The target is a tetratricopeptide repeat protein from Roseateles, possibly just one domain of it. The site consists of helical surfaces and adjoining loops, and the binder is an antibody Fv.

Target sequence: MEPGDYYMLGSLRMREAKLESAAQCFEHDIALASKTGTYYFLGSSAIRLADLMLRLNNPSRAKEVMALVDDETGEYIDGAGFRTKAVLLREAEEQLIHRPSAE

Starting binder: VH: EVQLVQSGAEVKKPGESLKISCKGSGYNFLSHPISWVRQMPGKGLEWMGFIAPFEGITNYAPSFQGQVTISADKSISTAYLQWSSLKASDTAMYYCARLLSGRYGKSFDSWGQGTLVTVSS VL: DIQMTQSPSSLSASVGDRVTITCRASQSVGTDLAWYQQKPGKAPKLLIYAASSLQSGVPSRFSGSGSGTDFTLTISSLQPEDFATYYCQQLLTTPFTFGQGTKVEIK

Computed backbone of the complex, before any changes:
Amino acid sequence: MEPGDYYMLGSLRMREAKLESAAQCFEHDIALASKTGTYYFLGSSAIRLADLMLRLNNPSRAKEVMALVDDETGEYIDGAGFRTKAVLLREAEEQLIHRPSAE
Amino acid sequence: EVQLVQSGAEVKKPGESLKISCKGSGYNFLSHPISWVRQMPGKGLEWMGFIAPFEGITNYAPSFQGQVTISADKSISTAYLQWSSLKASDTAMYYCARLLSGRYGKSFDSWGQGTLVTVSS
Amino acid sequence: DIQMTQSPSSLSASVGDRVTITCRASQSVGTDLAWYQQKPGKAPKLLIYAASSLQSGVPSRFSGSGSGTDFTLTISSLQPEDFATYYCQQLLTTPFTFGQGTKVEIK
């Protein structure tokens, strides 16, 4: 896999509604970018991964990966609409505060 | 303003350990690798390796693999270069530099001021 | 590993001269090449990235050209402050190797 290939694959998996598989692809994109120093899609993978982590009820991981996203960044995310770092962080905090007892 | 501030000059004896630092400010430390570059007296620039601070992933030039350790503490936006046992041949200036990376080009766009390491008996 | 060879190793030129420094890669690096200026006792300074893009704040007398294996840094009219050593660096793949440097002396 070349730098950027996992981003493209993850985007395809999102369009197929394969949420866990998409998240794994974006995790792999971030890791490969870090290993190679070639950051074609780093912020775009991070913001998509954070959105997926919220949909998969993992707000702690969502907050962690948002550290890679610049403060004013917003992007259209397939299946979620236009999302900003601020909105995603607020949603992650709300999940952490309002945890259902049977999640 | 992007700034990289390095720790001060060091005078050491062979066999001693050393850890020098590079603190980044004015940018998102986690989204840019930090490289270390050696310049021996009167010589050119040598890329030693980088660390990607978010994942903690390192990449070393082959000639430096196993000779030094690159690390980072992301809570204080600081990268480190360390030796477990210094040799006289480690006498050099050491720079840290930010790798700006993306689809439109890669570069070392910001550099620390350098740390002079002198190793002599 | 990709080897970077600069030519010449040193040169002397007069203020106002056109100076050309070349850099050759042992295999293609596309346009993933940067040029740096280093003055004695100072850290390197980025001049050119992506082979031909001028870094912000760098005088327009500096220009870069080339792709693949052959690259050129040109100073159109040498100034007294351009006395320095110049380095190319490939950034396609690790290790991100530098050329050996070209020392420019003003006479």

All complexes here are modelled, and every binding outcome is a prediction drawn from them, with nothing measured. HC and LC mark the binder's heavy and light chains, each numbered sequentially. Every mutant is made from, and compared with, the parent, meaning the best design so far.

## Mutant 1

In the HC, Phe50 rests on target Thr36 and Gly37, Phe54 on Glu64, Val65 and Leu68, and Arg103 on Tyr40 and Phe41. What does HC F50N+F54Y+R103K do?

It ranks far lower, with no reliable pose. Losing a ring at 50 or adding a hydroxyl at 54 may upset nonpolar packing, but the swaps cannot be judged separately.

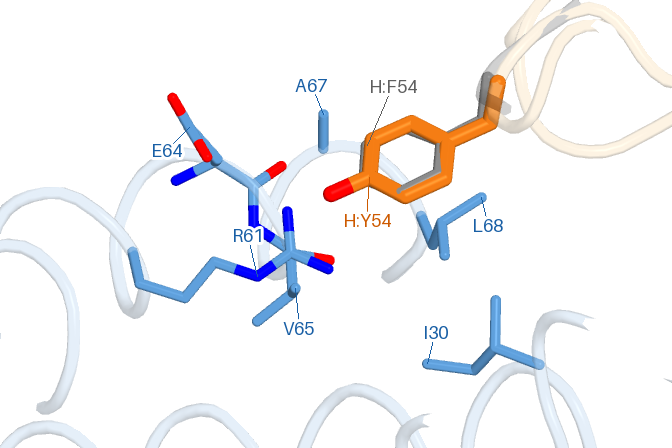
HC F54Y, laid onto the parent's pose, is shown near target Glu64, Val65 and Leu68, with the old side chain gray, the new one orange and target residues blue. The close-ups each come from a single predicted structure, whose polar contacts are dashed; some don't hold up in repeat predictions, and the text doesn't count them.

## Mutant 2

HC Leu30, in CDR-H1, only grazes target Ala67 and Leu68. How does HC L30R fare?

Predicted affinity is much lower, and the binder's placement becomes uncertain. A long, charged side chain probably suits these nonpolar neighbours poorly, however light the original contact.

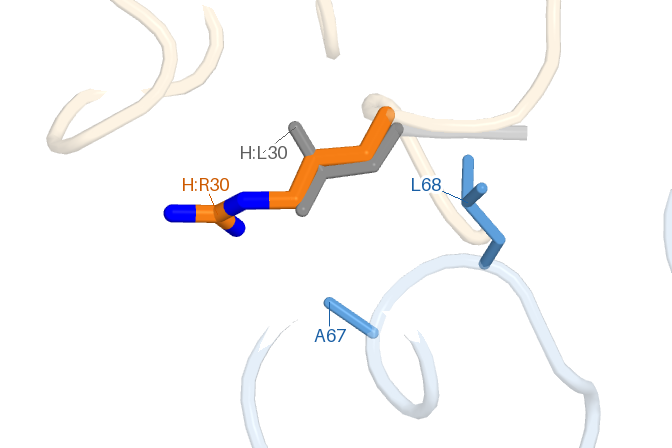
HC L30R is shown with target Ala67 and Leu68.

## Mutant 3

LC Phe96, in CDR-L3, brushes target Thr36. What follows from LC F96W?

The ranking is essentially unchanged, and the parent stays. The larger ring lies against target Gly37, so there seems to be room for it, but little to gain.

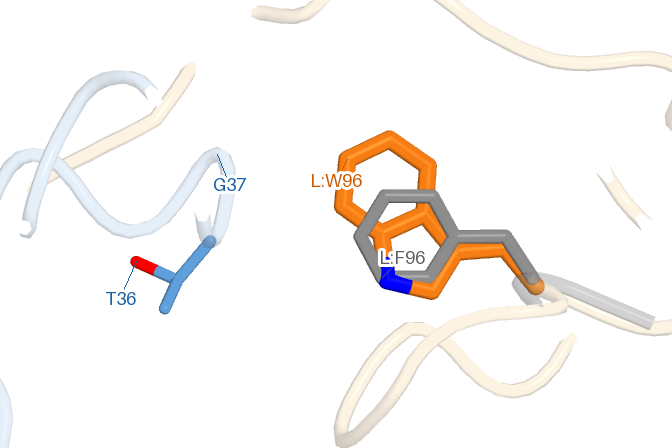
LC F96W is shown with target Thr36 and Gly37.

## Mutant 4

HC Asn28 hydrogen-bonds to the backbone of target Ala67, HC Ala52 sits against Ser34, and HC Arg103 meets Tyr40 and Phe41. Where does HC N28I+A52N+R103F rank?

It ranks far lower and yields no dependable complex. Isoleucine cannot make the side-chain hydrogen bond, and asparagine may crowd position 52, though neither is tested alone.

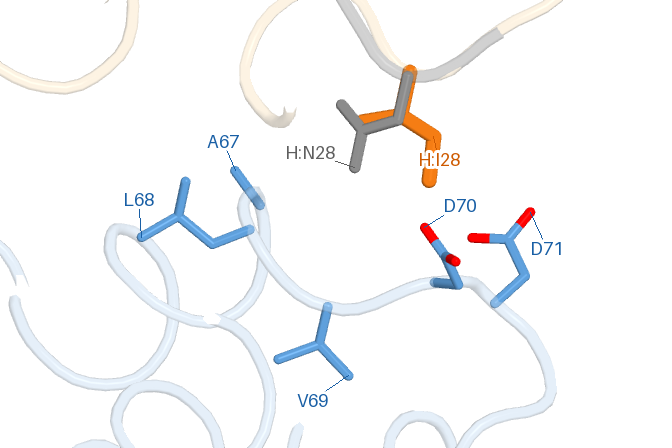
HC N28I, laid onto the parent's pose, is shown near target Ala67 and Asp70.

## Mutant 5

HC Phe54 covers target Glu64, Val65 and Leu68, HC Ile57 leans on Ser34 and Lys35, and LC Phe96 skims Thr36. What is the effect of HC F54Y+I57T with LC F96D?

The predicted effect is strongly negative, and no pose is trustworthy. Every swap makes a nonpolar side chain more polar, which may together weaken the packing.

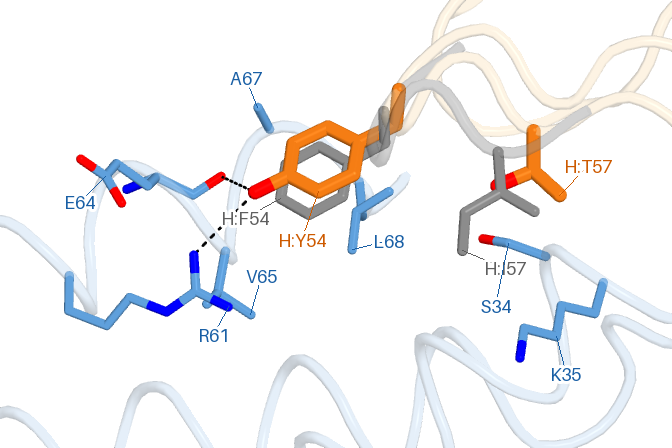
HC F54Y+I57T is shown with target Ser34, Lys35, Glu64, Val65 and Leu68.

## Mutant 6

In CDR-H2, HC Phe50 contacts target Thr36 and Gly37, HC Phe54 the helix around Val65, and HC Ile57 Ser34 and Lys35. How does HC F50T+F54I+I57L compare?

The modelled interface deteriorates sharply, leaving no credible pose. Isoleucine and leucine remain hydrophobic, so shape and the lost aromatic surface may matter, although the blame cannot be divided.

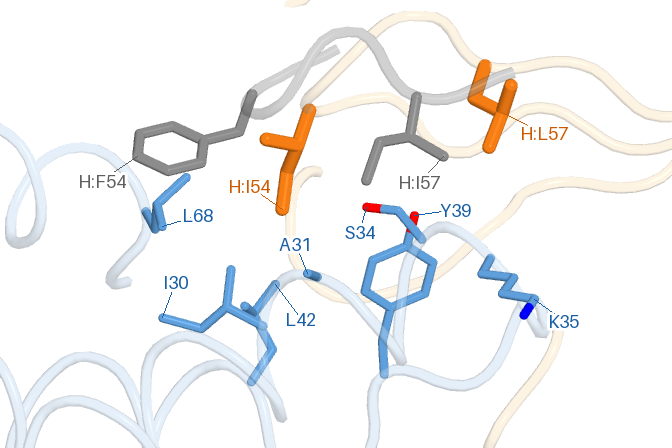
HC F54I+I57L is shown with target Ser34, Lys35 and Leu68.

## Mutant 7

The amide of HC Asn28 bonds to the backbone of target Ala67. What happens with HC N28Y alone?

The mutant ranks far lower, and its docking is uncertain. Tyrosine's hydroxyl sits much farther out than the amide, so it probably cannot reproduce this short-range bond.

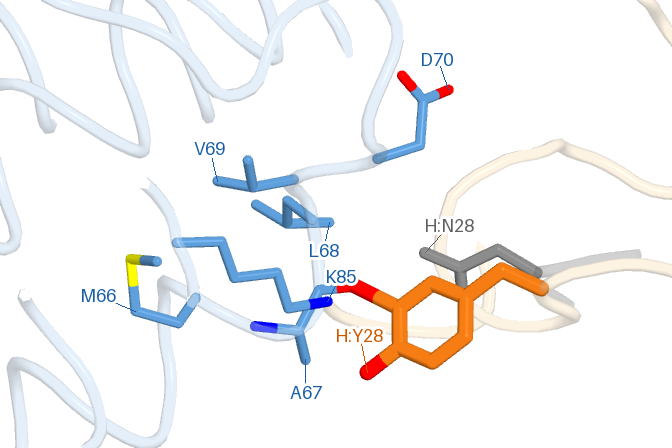
HC N28Y is shown with target Ala67, Val69 and Asp70.

## Mutant 8

HC Phe54 lies across target Glu64, Val65 and Leu68. What does HC F54N do by itself?

Predicted affinity is far lower, with no convincing pose. A small amide probably cannot cover the valine and leucine as the phenyl ring does.

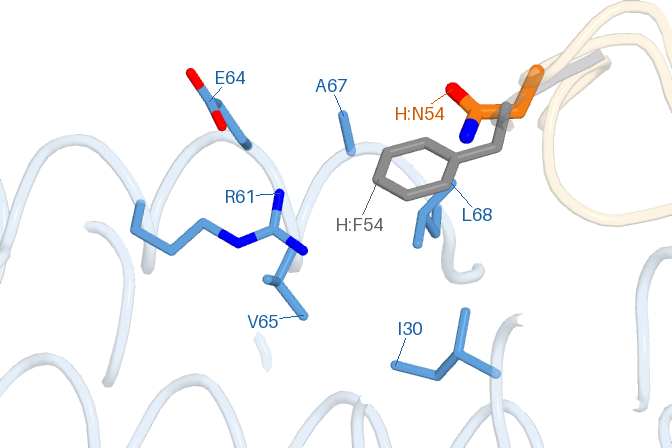
HC F54N is shown with target Glu64, Val65 and Leu68.

## Mutant 9

HC Phe50 meets target Thr36 and Gly37, HC Phe54 the Leu68 patch, and HC Arg103 Tyr40 and Phe41. How does HC F50R+F54Y+R103Y perform?

The predicted effect is heavily negative, and the complex cannot be modelled reliably. Charge at 50 or a hydroxyl at 54 could be responsible. Every mutant carrying F54Y has ranked far lower, but always with other swaps present.

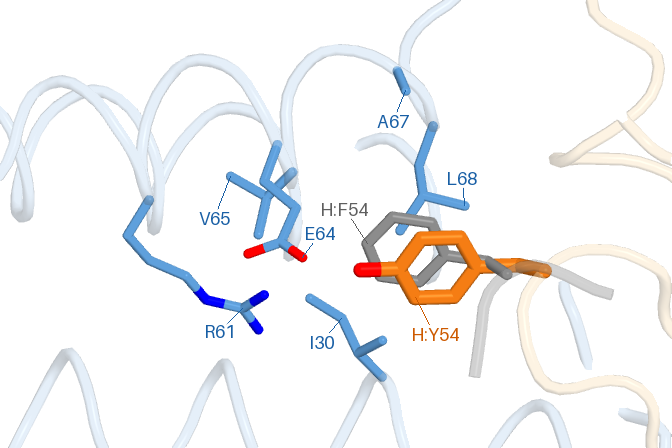
HC F54Y is shown with target Arg61, Glu64, Val65 and Leu68.

## Mutant 10

HC Ala52 touches target Ser34, HC Glu55 grazes Ile30 and Ser34, and HC Gly105 has no lasting contact. What comes of HC A52S+E55Y+G105Q?

The modelled interface improves, and this mutant becomes the parent. HC Ser52 stays against target Ser34 and hydrogen-bonds to its backbone and to Tyr39. HC Tyr55 rests on Ile30 and Ala31 while hydrogen-bonding to Glu27 and Arg61. HC Phe50 also gains contact with Lys35, whereas HC Gln105 finds no steady partner.

The hydroxyls probably help by adding bonds alongside close packing, though no swap can claim the gain alone.

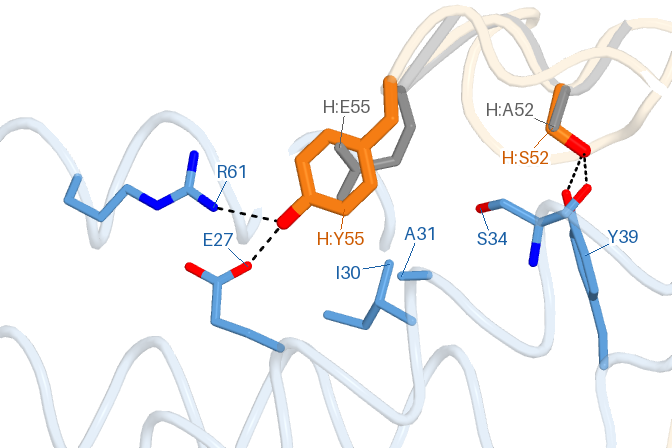
HC E55Y+A52S is shown with target Glu27, Ile30, Ser34, Tyr39 and Arg61.

## Mutant 11

HC Arg103 now lies against target Phe41, while LC Thr31 and Thr93 make no persistent contact. Where does HC R103Y with LC T31S+T93S rank?

It ranks higher, and all three swaps carry forward. HC Tyr103 only brushes target Tyr40, the LC serines make no steady contact, and HC Leu30 settles onto Ala67. These contacts do not clearly explain the gain. R103Y also appears in mutant 9, which suggests that its companions there caused the drop.

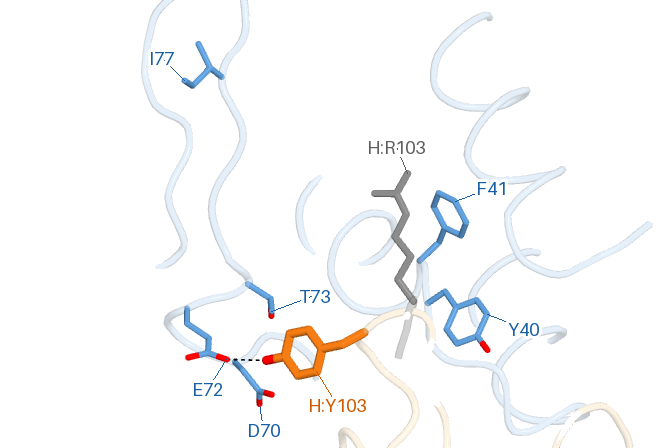
HC R103Y is shown with target Tyr40 and Phe41.

## Mutant 12

HC Tyr55 bonds to target Glu27 and Arg61 and covers Ile30. HC Tyr104 rests on Tyr40 and Phe41, and HC Gln105 skims Tyr40. What does HC Y55K+Y104D+Q105G do?

Predicted affinity is much lower. HC Lys55 brings positive charge close to target Arg61, positions 104 and 105 lose touch with the target, and HC Ser31 loses a hydrogen bond to Asp70. HC Asn28 gains a bond to the Leu68 backbone, and HC Phe54 reaches Ile30, but repulsion and lost aromatic packing probably outweigh these additions.

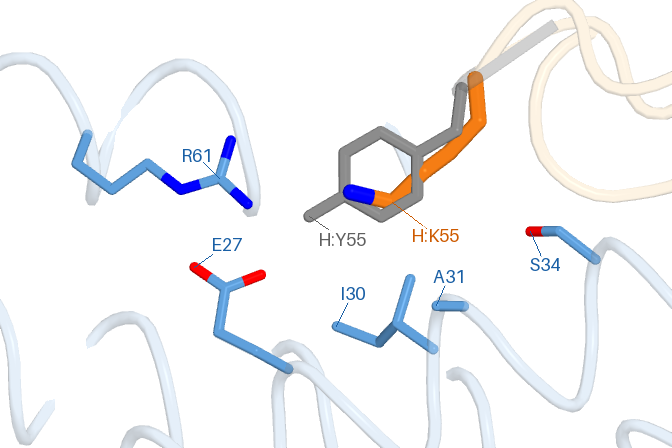
HC Y55K is shown with target Glu27, Ile30 and Arg61.

## Mutant 13

HC Pro33 sits against target Tyr39, HC Tyr55 engages Glu27, Ile30 and Arg61, and HC Gly102 lightly touches Tyr39 and Tyr40. How does HC P33Q+Y55W+G102F fare?

The modelled interface deteriorates greatly, and the pose is in doubt. Tryptophan lacks tyrosine's hydroxyl, glutamine lacks proline's compact ring, and phenylalanine may be awkward at 102. Any of these could contribute.

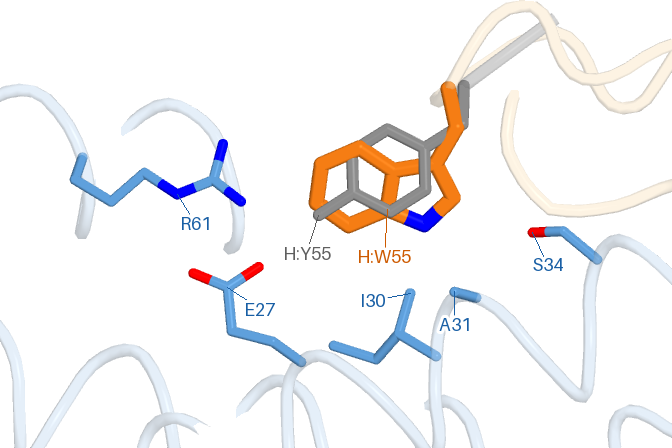
HC Y55W is shown with target Glu27, Ile30 and Arg61.

## Mutant 14

HC Gly102, in CDR-H3, makes only glancing contact with target Tyr39 and Tyr40. What follows from HC G102K?

The predicted effect is positive, and the mutant becomes the parent. HC Lys102 forms a salt bridge with target Asp70. The gain belongs to this lone swap, probably because the flexible side chain reaches an opposite charge that glycine cannot.

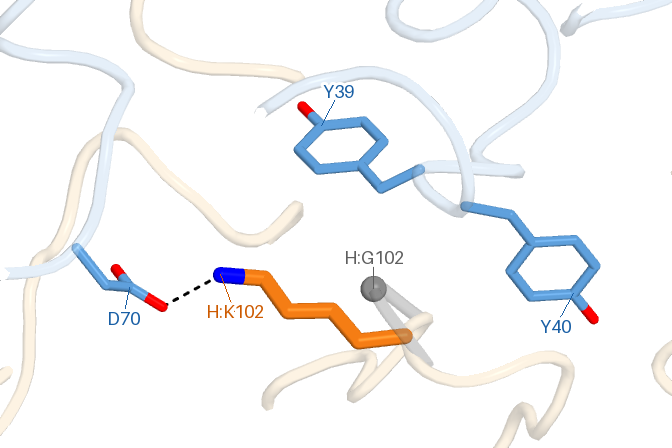
HC G102K is shown with target Tyr39, Tyr40 and Asp70.

## Mutant 15

HC Asn28 now bonds to target Asp70 and the Ala67 backbone, HC Ser52 to Ser34 and Tyr39, and HC Lys106 to Thr38 while resting on Tyr40. How does HC N28Q+S52Y+K106R compare?

It ranks far lower, without a dependable pose. Each side chain grows, which may displace closely fitted hydrogen bonds. Tyrosine at 52 is the largest change, but its share is unknown.

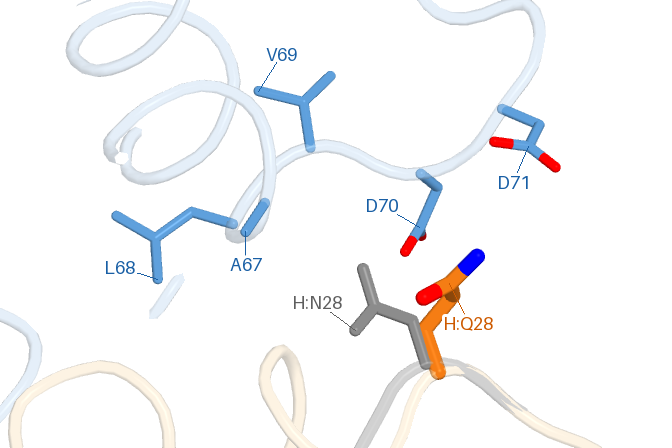
HC N28Q, laid onto the parent's pose, is shown near target Ala67 and Asp70.

## Mutant 16

HC Asn28 bonds to target Ala67 and Asp70, HC Ile57 contacts Ser34 and Lys35, and HC Tyr104 lies on Tyr40. What is the effect of HC N28Y+I57L+Y104L?

Predicted affinity is far lower. HC Tyr28 rests on target Val69 and Asp70 without the former hydrogen bonds, and HC Ser31 loses its bond to Asp70. HC Leu57 keeps only Ser34, while HC Leu104 still meets Tyr40 and HC Gln105 gains a backbone hydrogen bond to it. In keeping with mutant 7, a ring at 28 seems a poor substitute for the amide, though the other swaps may contribute.

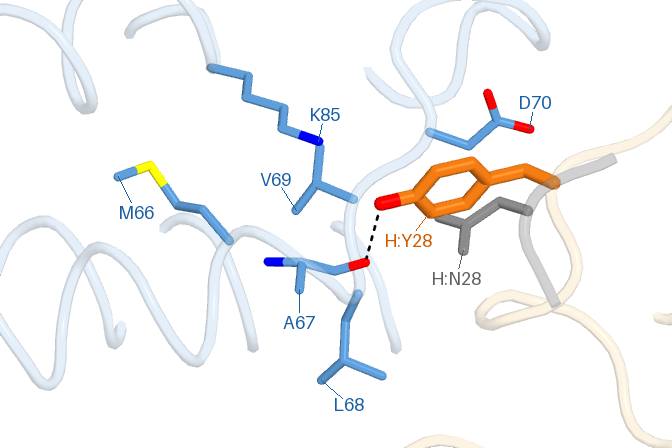
HC N28Y is shown with target Ala67, Val69 and Asp70.

## What the predictions favor

The best design is mutant 14, carrying HC A52S+E55Y+G102K+R103Y+G105Q and LC T31S+T93S. It ranks far higher than the start, and its interface is modelled with confidence.

Final binder: VH: EVQLVQSGAEVKKPGESLKISCKGSGYNFLSHPISWVRQMPGKGLEWMGFISPFYGITNYAPSFQGQVTISADKSISTAYLQWSSLKASDTAMYYCARLLSKYYQKSFDSWGQGTLVTVSS VL: DIQMTQSPSSLSASVGDRVTITCRASQSVGSDLAWYQQKPGKAPKLLIYAASSLQSGVPSRFSGSGSGTDFTLTISSLQPEDFATYYCQQLLSTPFTFGQGTKVEIK

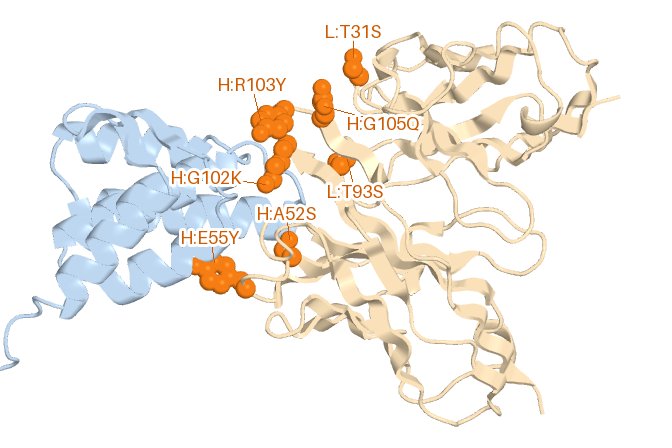
The whole final complex is shown with the target pale blue, the binder pale orange and the side chains that differ from the start as orange spheres.

The HC carries the interface. Single swaps give the firmest guidance: the predictions favor a short amide at HC 28 for target Ala67 and Asp70, nonpolar leucine at HC 30 beside Ala67, phenylalanine at HC 54 against Leu68, and lysine at HC 102 opposite Asp70.

Combined swaps suggest a small hydroxyl at HC 52 for target Ser34 and Tyr39, and tyrosine at HC 55 to cover Ile30 while bonding to Glu27 and Arg61. They also support keeping HC Pro33, Phe50, Ile57, Tyr104 and Lys106 along the target stretch from Ser34 to Tyr40. HC Asn59 and Ser101 bond to the backbone there, but are never varied.

The predictions argue against bulk at HC 28 or 52, arginine at HC 30, positive charge beside target Arg61, and replacing the phenyl rings at HC 50 and 54.